Designing a small helical binder for a Deltaproteobacteria capsid protein

The site on this capsid protein from a Deltaproteobacteria bacterium poses a mixed chemical problem. Its helices expose aliphatic and aromatic side chains among both acidic and basic ones, so a binder has to cover the greasy surface while accommodating the charges beside it. Every structure here is a prediction, and changes in binding are judged from the modelled interface, with nothing measured at the bench.

Target sequence: MSSKKSGRVGRPRPSRRRTPKRRRFRQYHIIIPTHYNDGTPVEADVLRVTDAEIVGICKGYTRIRGEGEWVTSPVEGNRNFWIDVPDTKATATFFRVYKLILKVRFKQEEIYMTSRPVSYVPTFRFD

Starting binder: MSKKDKDKKKSLEKLFEFSKELIEIGRDFLSDADDDDDDDDDDDDSEDEQKLAQKMRKIIAKIR

Predicted starting complex, target first:
């Protein structure tokens, strides 16, 4: 008889019963050149600031440095960074702008910056 | 110190100041990511997104 379930409305909405979300990460690979296009070396302070900048922005996230020989540049060495960060729109927006900042700072038409999703291997659990 | 050296030093000082601000903005972008993946709320936090975008536009304007 009674649909007196009543519209006690405002019944507690589940607070967005979200499945626990698995955190996704994306690895950005950035190569910082050590020379300008005219062959003059980039100033050491500029390189140091850039290294500290990347480390500071990504503090609390995984950062992997590449082996020097993997670089595609002269033996003076490019600085390679592999950075695992949350795979979100905000992060992607930041790195798109950061690429522009690096292009201007290093006077390059292009700065190598690629990204790929990363899946971390979970630890096996005996449940 | 030559005029060129003075200009270079001033440029480096501006670079350091810019970089400190950029670090803070970048950390904000990366941190906010933890909650922004879910678009289920309609509150979308557009005010916070606008603040971050505005900070980034300001940064871009400073590089040129």
């Amino acid at each position: 008889m009674s649909s007196k379930k009543s519209g006690r409305v405002g019944r507690p909405r589940p607070s967005r019963r979200r499945t626990p979300k698995r955190r996704r990460f994306r690895q950005y690979h950035i190569i910082i050149p050590t020379h300008y296009n005219d062959g003059t070396p980039v100033e050491a302070d500029v390189l140091r600031v850039t290294d500290a900048e990347i480390v500071g922005i990504c503090k609390g996230y995984t950062r992997i440095r590449g082996e020097g020989e993997w670089v595609t540049s002269p033996v003076e060495g490019n600085r390679n960074f592999w950075i695992d960060v949350p795979d979100t729109k905000a992060t992607a927006t930041f790195f798109r702008v950061y690429k522009l900042i690096l292009k201007v700072r290093f006077k390059q038409e292009e700065i190598y910056m690629t990204s790929r999703p990363v899946s971390y291997v979970p630890t096996f659990r005996f449940d | 110190m030559s005029k060129k050296d003075k200009d270079k030093k001033k440029s480096l000082e501006k670079l350091f100041e810019f970089s400190k601000e950029l670090i803070e903005i970048g950390r904000d972008f990366l941190s906010d990511a933890d909650d922004d993946d879910d678009d289920d709320d309609d509150d979308d936090d557009s005010e916070d997104e606008q603040k971050l975008a505005q900070k980034m536009r300001k940064i871009i304007a400073k590089i040129r």

The binder is a 64-residue miniprotein with two helices joined by an aspartate-rich loop. Mutations always refer to the binder, and each variant is built on and compared with the reference, meaning the best design so far.

1. S19A/L22V/R64M ranks far lower than the starting design, and the model cannot place it reliably. In the reference, the binder's first helix uses S19 to hydrogen bond with target E53, and L22 to pack against target E53, F94, Y98 and I101. Alanine lacks the hydroxyl and valine has less reach, so either could be responsible. Binder R64 had no stable contact to lose.

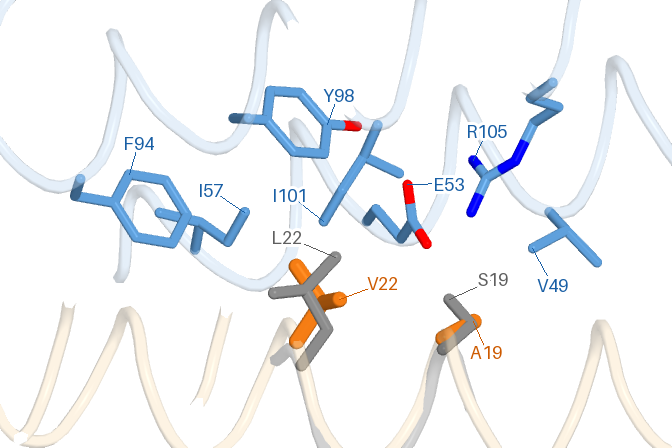
L22V and S19A near target E53, F94, Y98 and I101, with old side chains in gray, new ones in orange and target residues in blue. In every panel, a dashed line is a polar contact in that particular model; the discussion ignores those that don't recur across predictions.

2. With F16M/L30G/A33G, the design again ranks much lower. Binder L30, in the first helix, had packed against target I57, C58, Y61, V85 and T91, whereas glycine only grazes target P86. Binder M16 scarcely reaches target V49, and loop residue G33 gives up the packing on target P86 and T88. The binder also shifts. Losing the leucine looks most costly, though the mutations are not separated.

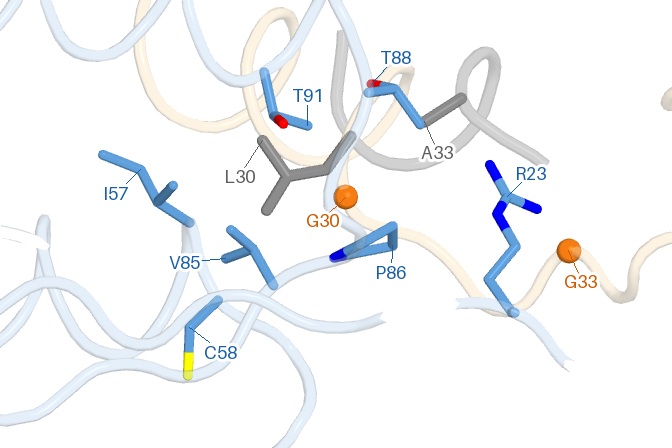
L30G and A33G with target I57, C58, V85, P86, T88 and T91.

3. L22D/I23M/F29I ranks far below the reference, with no dependable binding mode. All three positions belong to the first helix and had touched the target. Binder I23 lay against target E53, G56 and I57, and F29 against target A90, T93 and F94. L22D is a likely culprit, since it would put a carboxylate among hydrophobic side chains and beside the target's acidic E53.

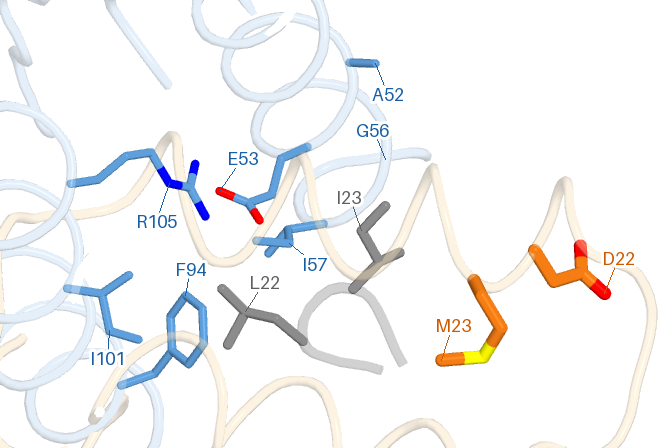
L22D and I23M, laid onto the earlier pose, near target E53, G56, I57, F94 and I101.

4. L22V/G26A/D37S ranks lower. Binder V22 still touches target E53, F94 and Y98 but falls short of I101. One turn along, A26 adds packing on target I57 and F94, while loop position 37 stays unengaged. The binder moves, and its R27 loses a hydrogen bond to the backbone of target G56. The shorter valine, the added methyl or both may unsettle this helix.

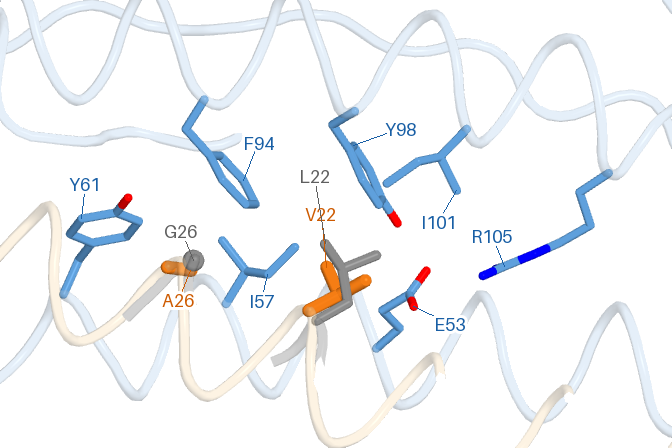
L22V and G26A among target E53, I57, F94, Y98 and I101.

5. I23F/D34E/D41Y falls much lower in the ranking, and its placement is uncertain. Neither loop aspartate had a persistent contact, which points to the binder's I23. It sat close against target E53, G56 and I57, where an aromatic ring may not fit, although the loop mutations could also contribute.

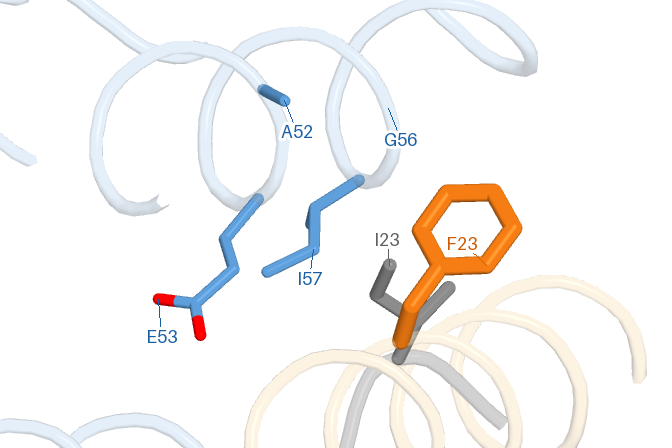
I23F beside target A52, E53, G56 and I57.

6. D45E/S46D ranks higher and becomes the reference. These positions in the binder's second helix previously had no lasting contact. Now E45 packs on target T88 and K89 and hydrogen bonds to the K89 backbone, while D46 forms a salt bridge with that lysine. The binder resettles, its E49 gaining a hydrogen bond to target T93 as its I23 and R27 leave target I57. Extra reach and a complementary charge plausibly explain the gain.

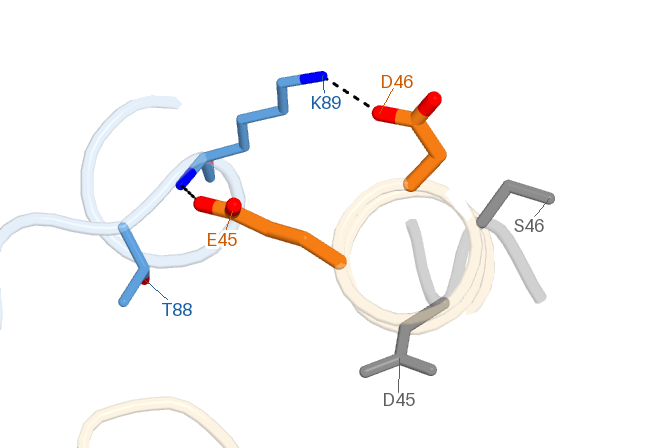
D45E and S46D with target T88 and K89, the old binder laid onto the new pose.

7. D34A/E49A ranks far lower than this new reference. Binder E49, in the second helix, had packed on target K89, A90 and T93 and hydrogen bonded to T93, and alanine keeps none of this. In the loop, position 34 trades a glancing contact with target R23 for packing on target I64. Removing both acids may matter in this background, but neither can be blamed alone.

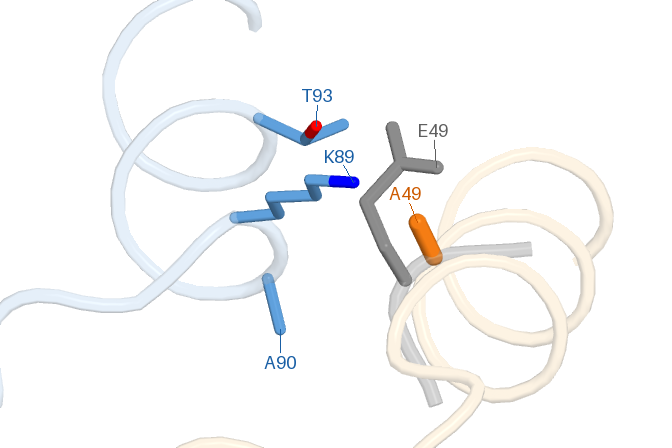
E49A next to target K89, A90 and T93.

8. For L12H/F29K, the result is a much lower rank and no convincing pose. Binder L12 had rested on target D45, and binder F29 on target A90. Making both ends of the first helix's nonpolar face more polar could disrupt the interface or the binder's own fold.

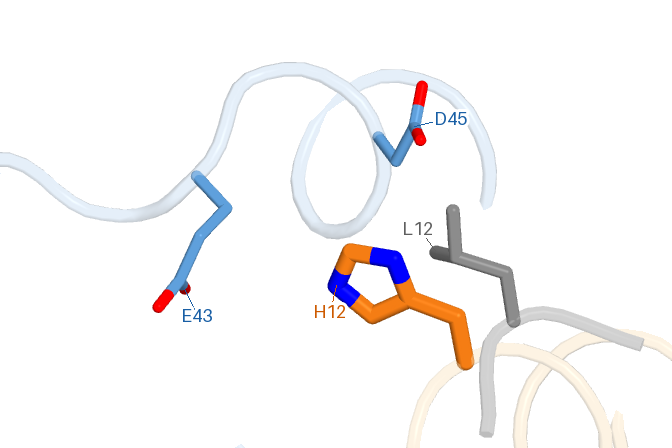
L12H near target E43 and D45.

9. S31V/A53E/I60L ranks higher, and all three mutations carry forward. In the binder's second helix, A53 only brushed target T93, whereas E53 packs on it and forms a salt bridge with target R96. Binder position 60 moves from target V97 to L100 and I101, and loop residue V31 has no regular contact. The charge pair and the leucine's fit are both reasonable explanations.

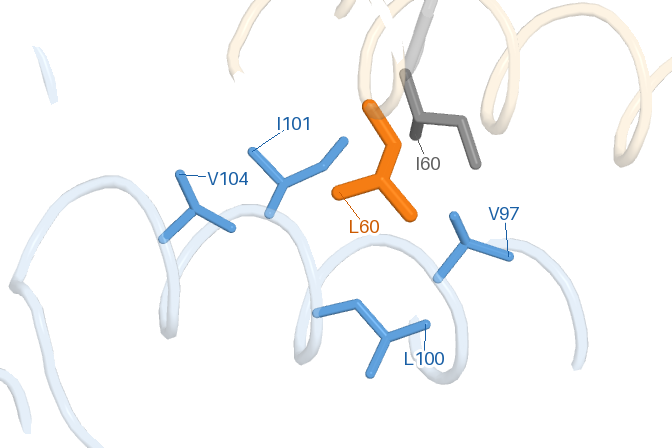
I60L with target V97, L100, I101 and V104.

10. F18V/R27Q/D48R also ranks above its reference and replaces it. Binder R27 had been close to target K59, putting positive charges together. Neutral Q27 removes that repulsion and hydrogen bonds to the backbone of target G56, which is the likeliest source of improvement. Binder V18 only skims target R105, and R48 has no consistent contact, but indirect contributions remain possible.

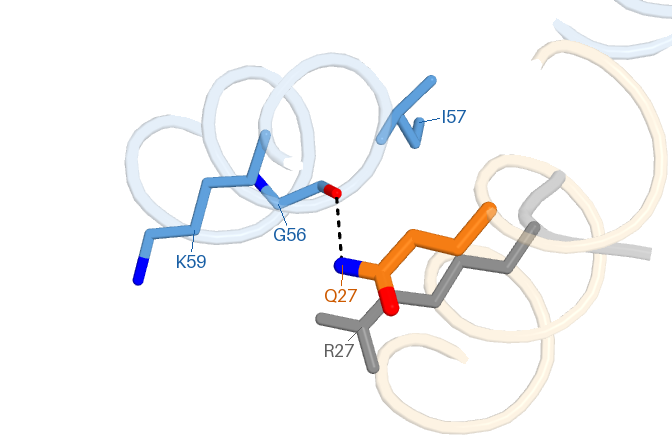
R27Q beside target G56, I57 and K59.

11. E49A/R57L/I59V ranks about level with the reference, which stays. All lie in the second helix. Binder A49 loses the hydrogen bond to target T93 but still touches K89, and V59 keeps its packing on target I101. Binder L57 replaces a like-charge encounter with target R96 by packing on V97, although the salt bridge from binder E53 disappears. Gains and losses may cancel.

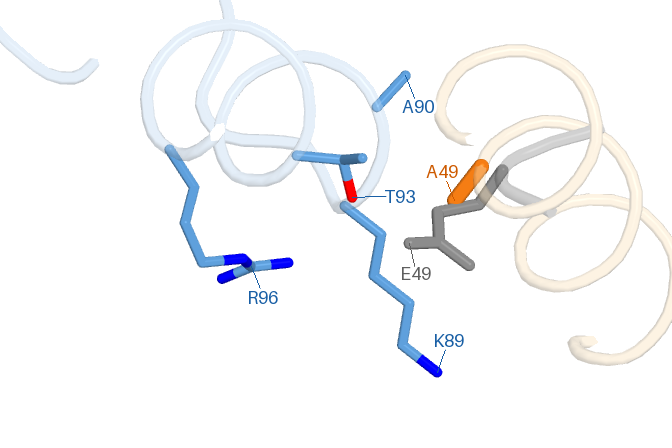
E49A with target K89, A90, T93 and R96.

12. D34A/D36Q/D42E leaves the rank essentially unchanged and is not kept. Binder position 34 grazes target R23 before and after, Q36 stays unengaged, and E42 hardly reaches target K89. Binder D32 loses its salt bridge to target R23 at no evident cost, suggesting that these loop contacts are peripheral.

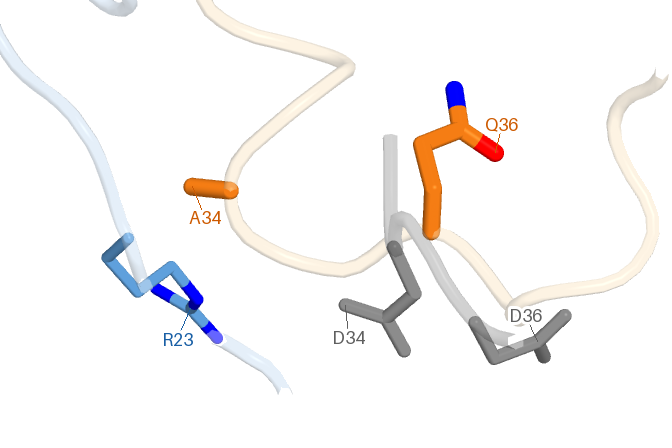
D34A and D36Q near target R23, the old binder laid onto the new pose.

13. L22I/E45L/I59F ranks much lower. Binder I22 retains the leucine's partners and adds target F94, so its contacts do not explain the drop. In the second helix, L45 largely lets go of target K89, and F59 loses target I101. Binder L30 also leaves target F94 and F95. The damage may be spread across both helices.

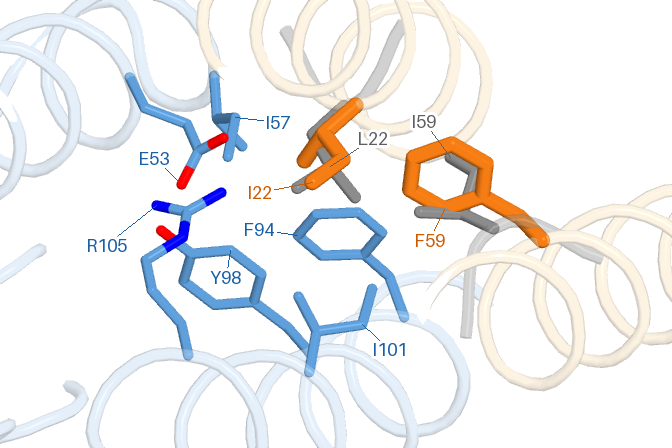
L22I and I59F with target E53, F94, Y98 and I101.

14. F16R/E49A ranks about the same, so the reference stands. Binder R16 makes only slight contact with target V49, and A49 again keeps target K89 while losing T93. Neither original side chain seems essential here. E49A and D34A have now each been tolerated, so the drop in variant 7 may reflect their combination or a less forgiving earlier reference.

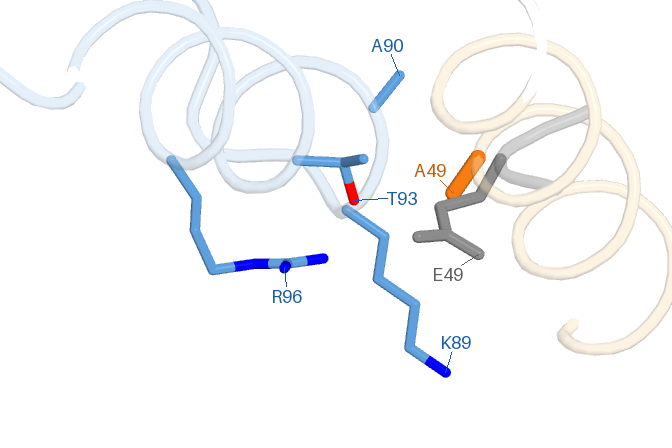
E49A near target K89, A90, T93 and R96.

15. L12K/D37W/L52Y lands far lower in the ranking. Binder K12 gains a salt bridge with target D45, and loop residue W37 packs on target P20. However, binder L52 had fitted against target A90, T93 and F94, and tyrosine keeps only A90. Binder L30 again leaves target F94 and F95. The larger ring may disturb central packing more than the new outer contacts can repay.

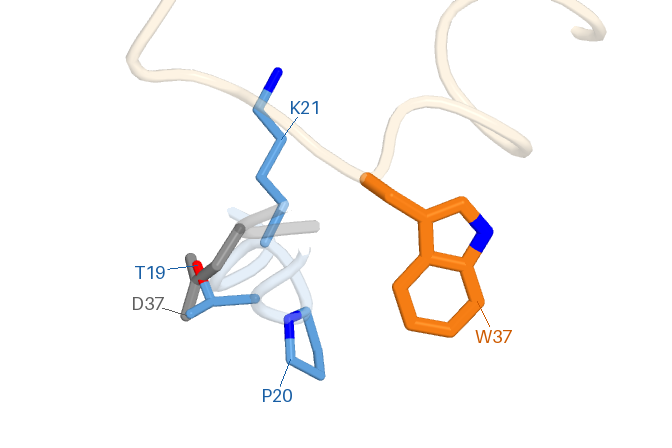
D37W with target T19, P20 and K21, the old binder laid onto the new pose.

16. E45D/E53L/I63Y ranks far below the reference. The binder's shorter D45 no longer reaches target K89, and its L53 touches target T93 but cannot pair with R96. Binder Y63 keeps the isoleucine's partners, target I101 and V104, while binder M56 loses target Y98. Losing the reach to both basic residues is a plausible cause, though the tyrosine's bulk may contribute.

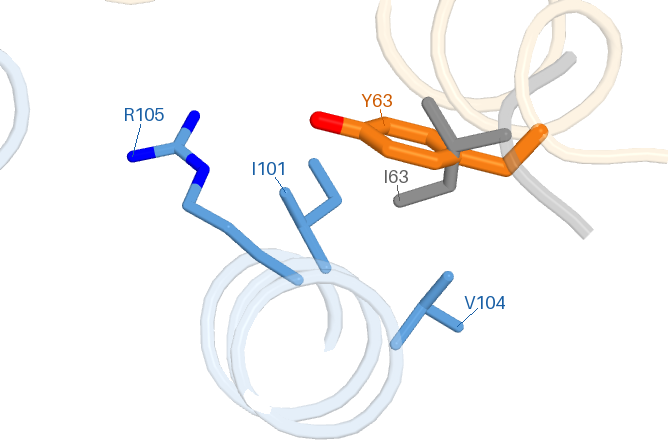
I63Y beside target I101, V104 and R105.

The best design is variant 10, which ranks far above the start and has a confidently predicted interface. It carries F18V/R27Q/S31V/D45E/S46D/D48R/A53E/I60L.

Final binder: MSKKDKDKKKSLEKLFEVSKELIEIGQDFLVDADDDDDDDDDDDEDEREQKLEQKMRKILAKIR

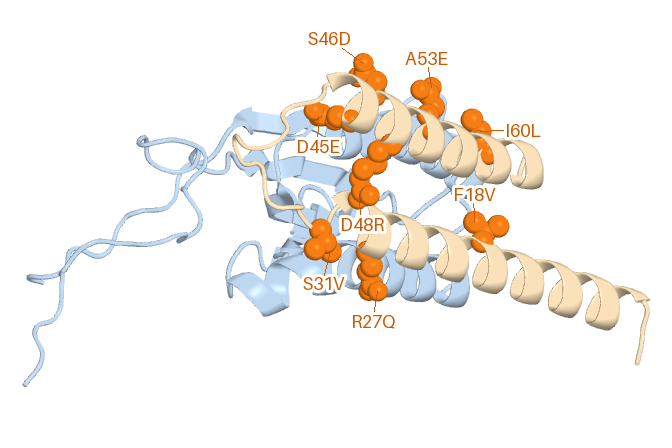
The whole final complex, with the target in pale blue, the binder in pale orange and side chains that differ from the start as orange spheres.

The predictions favor a binder that covers target F94, V97, Y98, L100, I101 and V104 with flexible or branched nonpolar side chains. Binder L22, L30, L52, M56, I59, L60 and I63 supply this core, with L15 on target V46 and V49 and I23 against target G56. Around it, they favor glutamate at binder 45 and aspartate at 46 for target K89, and glutamate at 53 for target R96. They also favor a small hydrogen-bonding side chain at binder 19 for target E53, and neutral glutamine at 27 near target G56 and K59. Binder positions 16, 34, 36 and 49 look more tolerant in the final design.

The mutations were made in groups, so the cautions are inferences too. The predictions argue against replacing binder L22, stripping the side chain from L30, introducing aromatic rings at 23, 52, 59 or 63, shortening or neutralizing E45, and pointing a positive charge at target K59.